The target is 5-hydroxyisourate hydrolase: MAESRISTHVLDIAQGRPAQGMPITLEGQGLAGIWTVLGKSRTDMDGRSDDLYPANLRLQAGIYRLTFEVSTYFRSQNVTTFYPEVVVLFSLRDVTQPYHIPLLLSPFGYSTYRGS

The starting binder is a nanobody, numbered sequentially like the target: QVQLQESGGGLVQAGGSLRLSCAASGRTISNYLMGWYRQAPGKEREFVATILSPAIIHYADSVKGRFTISRDNAKNTVYLQMNSLKPEDTAVYYCAAFDIRPSGDRGSGGSSYWYWGQGTQVTVSS

This is the structural model for those sequences.
């Protein structure tokens, strides 16, 4: 299956499992710093969101942000979290390849990185 | 696909040290998020540490400063160095591996993304 040009994977490292059902929003920044929603998704049973970037749109160089609604996820698990959401801002220059930007998540800490 | 085998557990006095090893087989784990979890009798499984790379490591608050996770990709092995051990560290320790690669790199559907070892007992006496 073809994957989105921008994708993510959320792992709940505190529980040792994928974070299923997390709402995620991808936005691109246009002229004058205005943000445009490019896609909304919920992570699947494997903690993945492969449908964030529109399939019919060429990847554009620029500034993007991913917003992870982590409190919605943790609330469904009856877990208190420090984070209402996690926002990852990133810049793309090379538009000839897809990008994968995972989130390693616990209720009180996280890491993110550009996947290989 | 991936088999994980822990070793290095045992009985140790409080204040002592142990080094746990987790040898992986069946697949190279260099791109996996590797982790240690523990479970004491009558308690839920508890997060201990994870490592993706030397720059991306997480510890539970209860073990920070005492435990160190590391990996040796040439040996396909993950380690947990446990220092200043306390009786409350007594548990079965499990190694875990998470395949975090993009879906396209793993092919379509079906593959397991999560692997667990059988566990090794650590007992810390007072």

Nothing here is measured in a laboratory: both structures and outcomes are computed predictions.

## Mutant 1

Leu52Ile alters a binder leucine resting on target Tyr113, and Arg106Gly removes a positive charge near target Arg48. With both introduced, binding is predicted to weaken, so the starting design remains the current lead. No reliable pose emerges, leaving it open whether isoleucine fits poorly or glycine loosens the CDR3 loop.

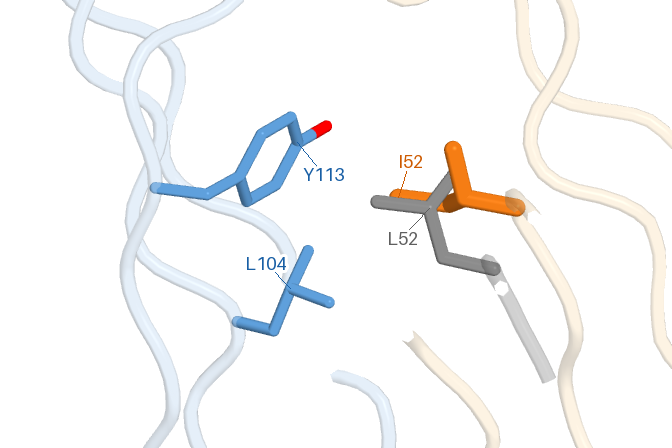
Leu52Ile, with the old side chain gray, the new one orange, and target Leu104 and Tyr113 blue. Each close-up shows one of several predicted models, with close polar atoms joined by dashes; the text follows the consensus of the predictions, so the two can differ.

## Mutant 2

Ile100Gln and Ser103Gln replace an isoleucine lying against target Leu11 and Tyr113 and a serine hydrogen-bonded to target Asp50. They leave the predicted hold about as it was and are not kept. Gln100 hydrogen-bonds to target Tyr113, Gln103 grazes target Arg48, and binder Pro102 gains contacts with target Arg48 and Ser116. The new interactions may offset those lost.

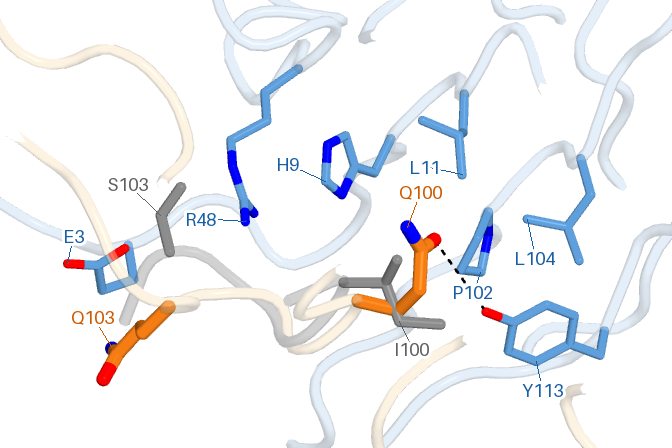
Ile100Gln and Ser103Gln, with target Leu11, Arg48 and Tyr113.

## Mutant 3

Pro102Ala changes a residue resting on target His100, and Gly104Ser one that brushes target Glu3. The computed verdict is neutral, and the lead stands. Ala102 still meets target His100, while Ser104 has no stable contact, suggesting that the proline ring is dispensable.

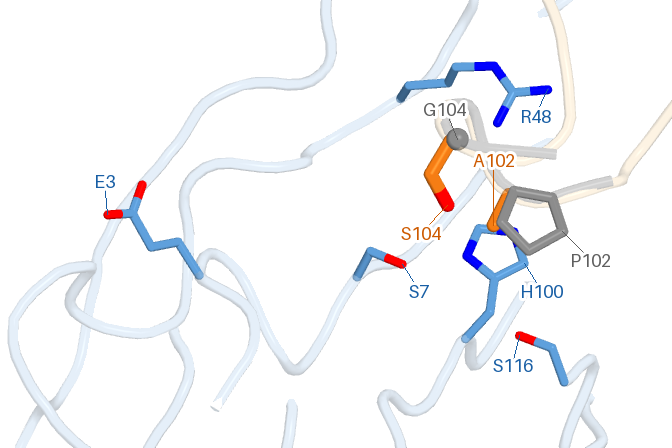
Pro102Ala and Gly104Ser, with target Glu3, Arg48 and His100.

## Mutant 4

Consider Arg101Trp and Ser103Asn, where the arginine's backbone hydrogen-bonds to target Arg48 and the serine to target Asp50. Predicted affinity falls relative to the current lead, and both are dropped. The complex is too uncertain for its contacts to explain why.

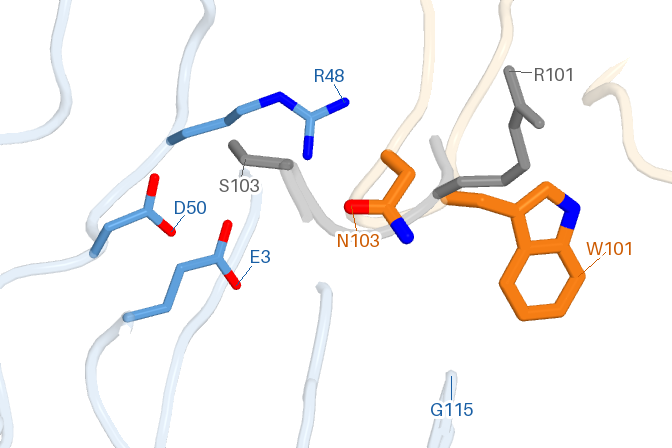
Arg101Trp and Ser103Asn, with target Glu3, Arg48 and Asp50.

## Mutant 5

Arg101Ile and Ser103Gly alter the same partners of target Arg48 and Asp50. With these in place, binding is expected to weaken, and neither is kept. Ile101 preserves the backbone bond, but Gly103 loses target Asp50 and only skims target Arg48. Since mutant 2 tolerates losing that serine bond, glycine's flexibility or isoleucine's branching may be responsible.

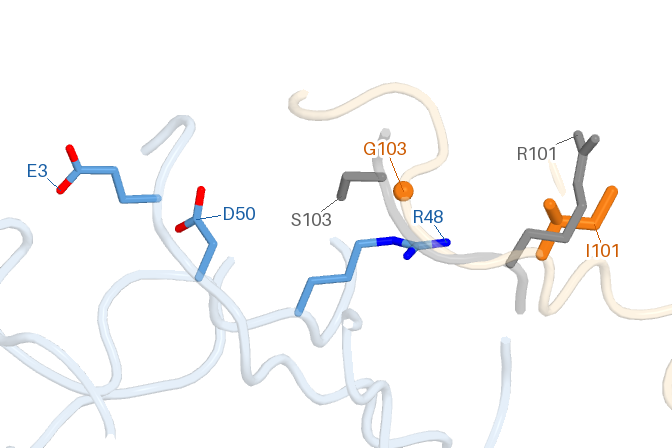
Arg101Ile and Ser103Gly, with target Glu3, Arg48 and Asp50.

## Mutant 6

Ile56Thr and Phe98His add polarity where the isoleucine meets target Tyr113 and the phenylalanine covers target Leu11 and Gly16. They leave the predicted hold far looser and are discarded. No dependable pose is found, though lost hydrophobic packing is a plausible cause.

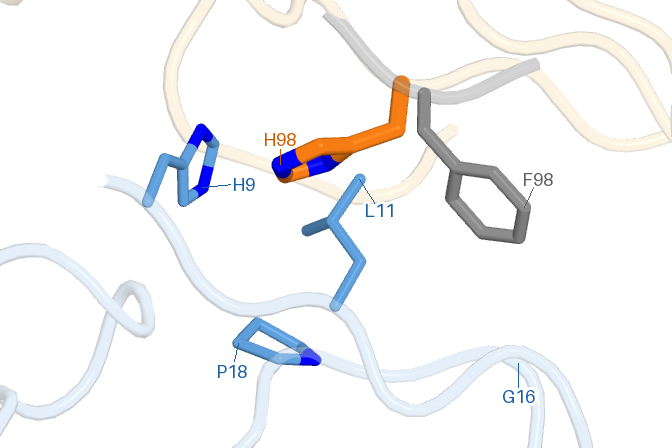
Phe98His, with target His9, Leu11, Gly16 and Pro18.

## Mutant 7

Ile56Thr now accompanies Ile100Leu; both isoleucines touch target Tyr113, and Ile100 also meets target Leu11. The computed verdict is neutral, so the lead is unchanged. Thr56 makes no lasting contact, while Leu100 rests on target His9 and bonds through its backbone to target His100. This implicates Phe98His in the preceding loss, unless leucine is masking a cost of threonine.

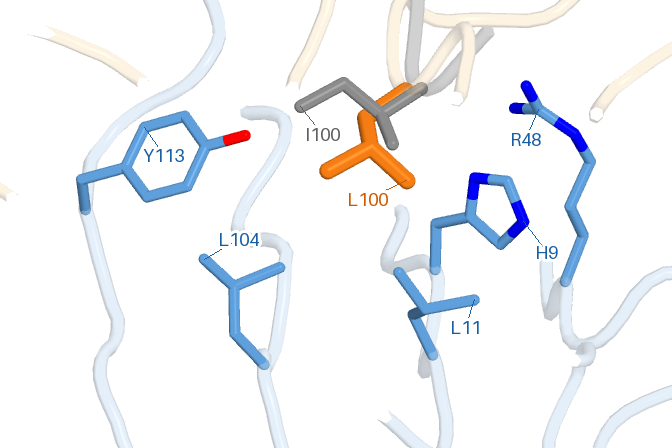
Ile100Leu, with target His9, Leu11 and Tyr113.

## Mutant 8

Consider Leu33Trp and Asp99Tyr, replacing a leucine against target Leu104 and an aspartate in slight contact with target His9 and Arg48. Predicted affinity drops sharply, and the pair is set aside. The binder cannot be placed reliably; either large ring may crowd the interface.

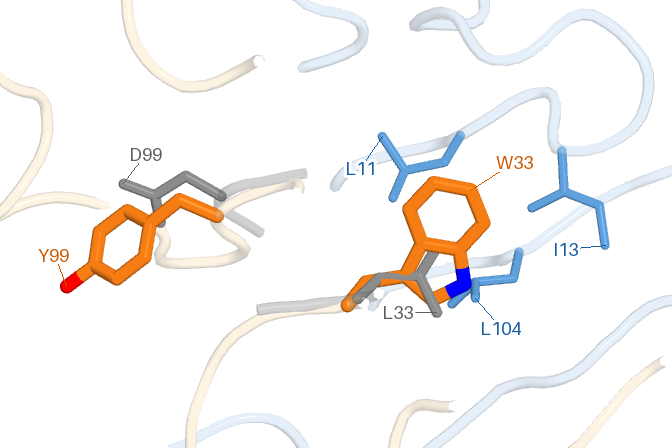
Leu33Trp and Asp99Tyr, with target Leu11, Ile13 and Leu104.

## Mutant 9

Leu33Tyr and Ser103Tyr change the partners of target Leu104 and Asp50, respectively. If both are introduced, binding is predicted to weaken, so the lead stays. Again the pose is uncertain. Position 33 may lack room for an aromatic ring, although neither mutant isolates it.

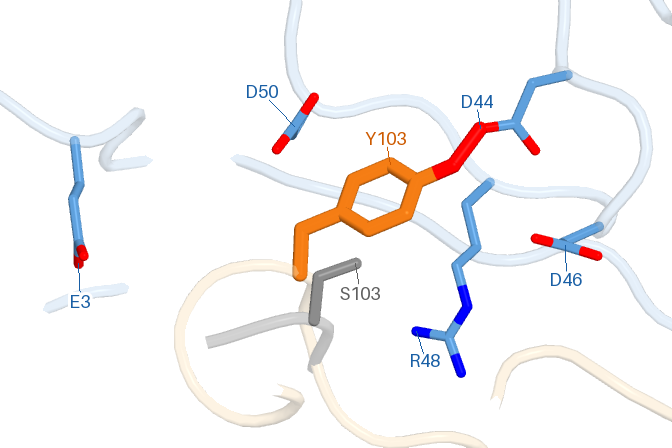
Ser103Tyr, with target Asp44, Asp46, Arg48 and Asp50.

## Mutant 10

Ser103Arg replaces the serine bonded to target Asp50, and Arg106Tyr the arginine near target Arg48. Together they leave the predicted hold tighter, and this mutant becomes the current lead. Arg103 forms salt bridges with target Asp44, Asp46 and Asp50 and lies against target Arg48 despite their like charges. Tyr106 has no stable contact. A long, positive side chain reaching the acidic cluster probably helps, and reduced repulsion at 106 may contribute.

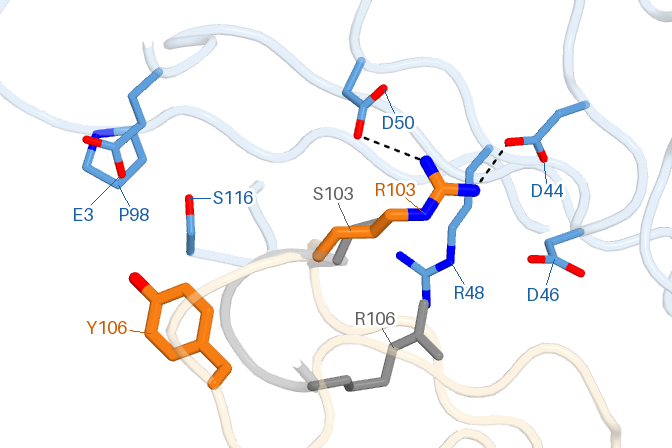
Ser103Arg and Arg106Tyr, with target Asp44, Asp46, Arg48 and Asp50.

## Mutant 11

Ile56Tyr enlarges a residue against target Tyr113, and Ser112Asn one that grazes target Asp46. The computed verdict is a large loss, and neither is retained. Without a trustworthy pose, crowding at position 56 is only a conjecture.

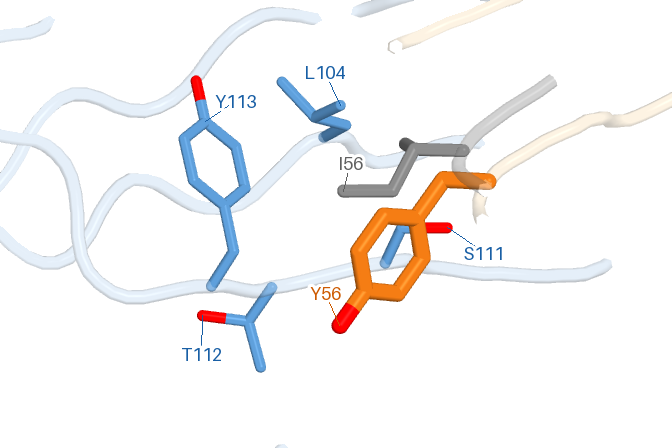
Ile56Tyr, with target Leu104, Ser111, Thr112 and Tyr113.

## Mutant 12

Consider Ile100Leu and Trp114Phe. In the current lead, Ile100 touches target His9, Leu11 and Tyr113, while Trp114 covers target Leu11, Gly16, Arg17 and Pro18. Predicted affinity rises, and both are carried forward. Leu100 retains target His9 and a backbone bond to target His100. Phe114 keeps the tryptophan's partners except target Gly16, which binder Trp116 now meets. The smaller ring may let its neighbours settle better, but the two effects cannot be separated.

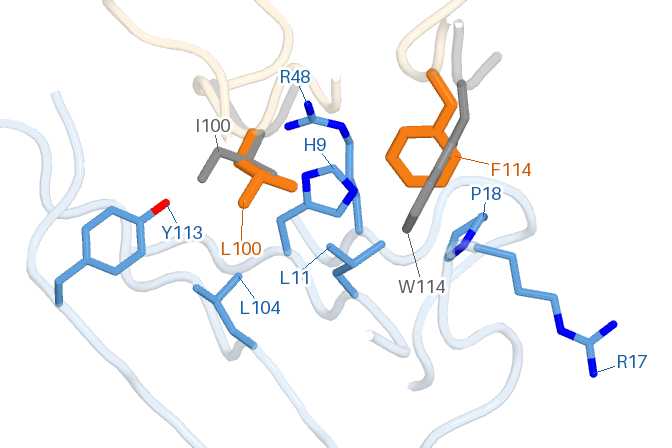
Ile100Leu and Trp114Phe, with target His9, Leu11, Arg17 and Pro18.

## Mutant 13

Arg103His alters the partner of the target's aspartate cluster, and Phe114Val the ring over target Leu11, Arg17 and Pro18. With both introduced, binding is expected to weaken, and the lead stands. His103 only brushes target Glu3 and Arg48, and Val114 makes no lasting contact. Binder Trp116 leaves target Gly16, although binder Tyr113 gains target Pro18. Both replacements seem too short to sustain the old interactions.

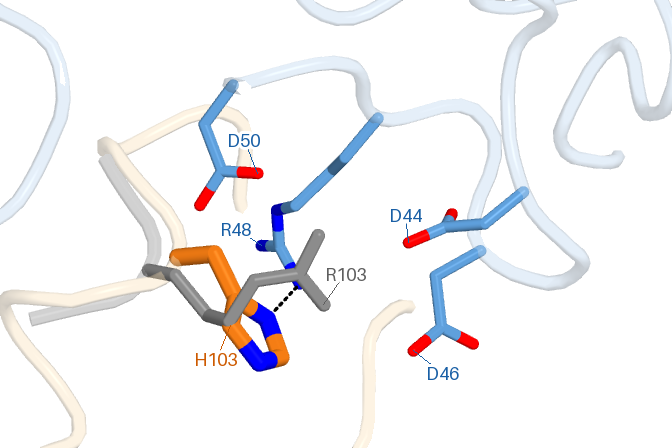
Arg103His, with target Asp44, Asp46, Arg48 and Asp50.

## Mutant 14

Tyr106Arg restores arginine at a position lacking stable contacts, and Tyr113Glu replaces a binder tyrosine that skims target Asp46 and Arg48. They leave the predicted hold tighter, giving a new lead. Glu113 forms a salt bridge with target Arg48 while lying against the like-charged target Asp46, and Arg106 again sits near target Arg48. The new bridge plausibly outweighs both repulsions.

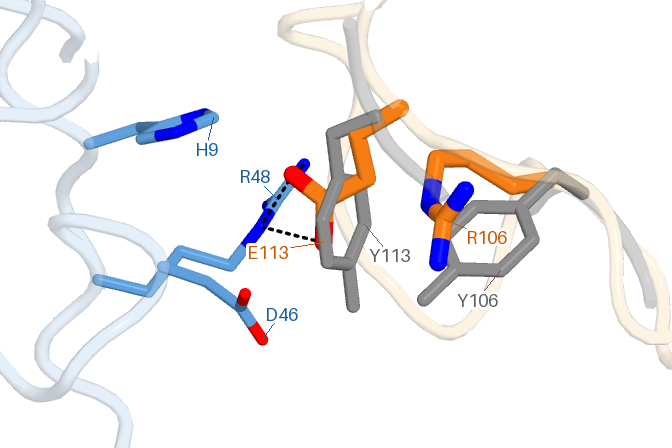
Tyr113Glu and Tyr106Arg, with target His9, Asp46 and Arg48.

## Mutant 15

Thr50Ile changes a residue just reaching target Ile13, and Arg101Ala one whose backbone bonds to target Arg48. The computed verdict is neutral, and neither is adopted. Ile50 gains packing against target Ile13 as binder His58 loses it, apparently an even trade. Ala101 keeps the backbone bond, suggesting that the arginine side chain adds little.

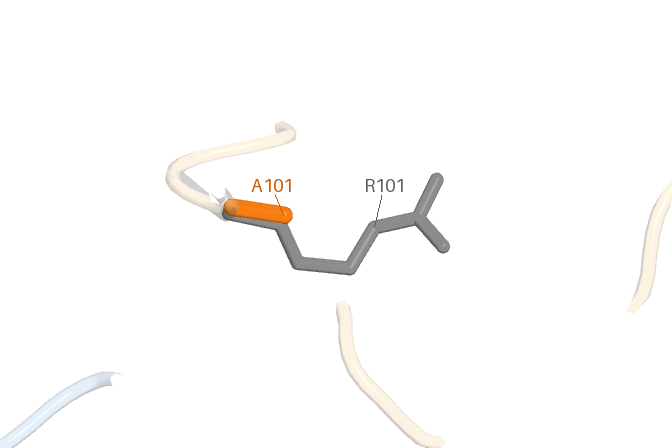
Arg101Ala, with no target residue near enough to be drawn.

## Mutant 16

Consider Ile56Trp, beside target Tyr113, and Phe114Val, over target Leu11, Arg17 and Pro18. Predicted affinity is lowered, and the lead is retained. Trp56 spreads across target Ser111, Thr112 and Tyr113, but Val114 merely grazes target Gly16. Binder Glu113 gains target His9 and Pro18, while binder His58 loses target Ile13. As in mutant 13, the missing ring is a likely cost, though tryptophan's bulk may add to it.

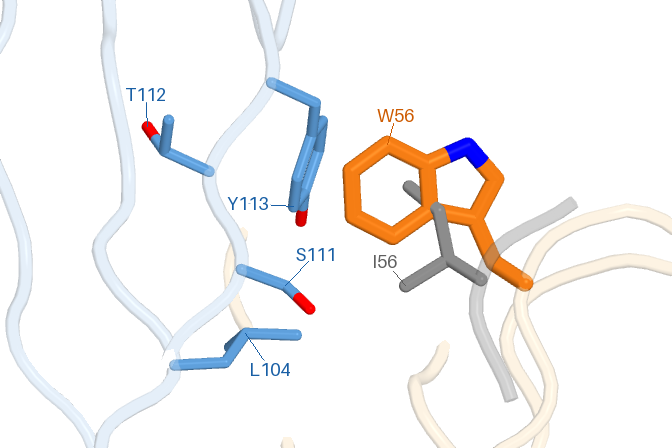
Ile56Trp, with target Leu104, Ser111, Thr112 and Tyr113.

## Mutant 17

Ile56Val shortens the residue against target Tyr113, and Leu100Ile reverts the one against target His9. If both are introduced, binding is predicted to weaken, so neither is kept. Val56 loses target Tyr113 and only brushes target Leu104 and Ser111, whereas Ile100 regains target Leu11 and Tyr113. Read alongside mutant 7, this could mean that shortening residue 56 has a cost which leucine at 100 offsets better than isoleucine does.

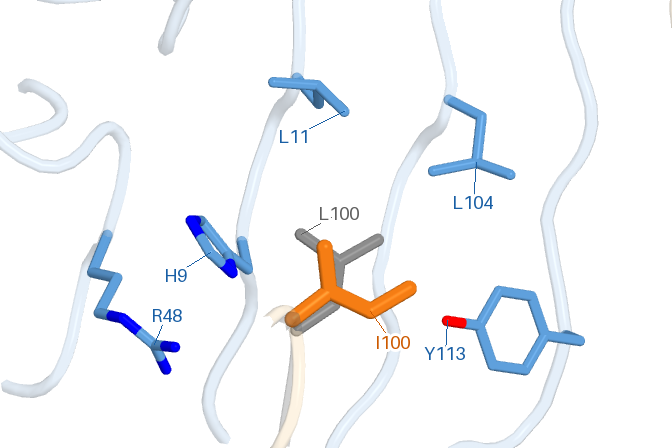
Leu100Ile, with target His9, Leu11 and Tyr113.

## The resulting design

The best design is mutant 14, which differs from the start by Ile100Leu, Ser103Arg, Tyr113Glu and Trp114Phe. Its interface is confidently modelled, and its predicted binding is far better than that of the starting nanobody.

Its sequence is: QVQLQESGGGLVQAGGSLRLSCAASGRTISNYLMGWYRQAPGKEREFVATILSPAIIHYADSVKGRFTISRDNAKNTVYLQMNSLKPEDTAVYYCAAFDLRPRGDRGSGGSSEFYWGQGTQVTVSS

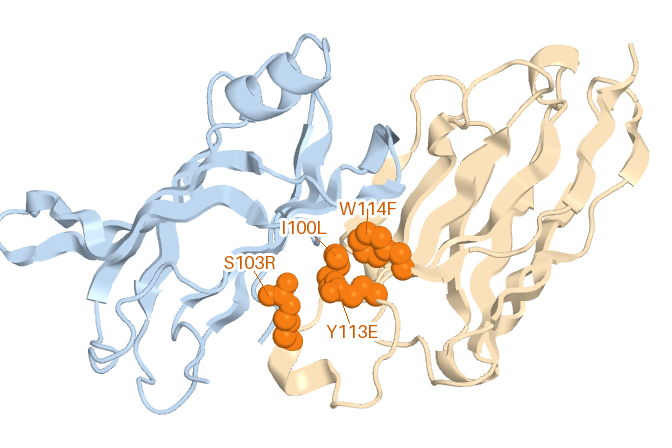
The final complex, with the target pale blue, the binder pale orange and the side chains that differ from the start as orange spheres.

## What the target wants

The predictions favor closely fitted nonpolar side chains: binder Leu33 against target Leu104, Leu52 and Ile56 against target Tyr113, and Leu100 against target His9. They also favor the aromatic rings of binder Phe98 and Phe114 over target Leu11 and the stretch from target Gly16 to Pro18. Binder Tyr37, Phe47 and His58 complete the interface around target Ile13, though their preferences are untested.

At the charged patch, the predictions favor a long cation at binder position 103 for target Asp44, Asp46 and Asp50, and a carboxylate at binder position 113 for target Arg48. Binder positions 101 and 102 keep their contacts even as alanine.

Because every substitution is paired with another, individual preferences remain inferences. With that reservation, the predictions favor avoiding aromatic bulk at binder positions 33 and 56, a polar ring at 98, and shorter replacements that give up the salt bridges at 103 or the ring packing at 114.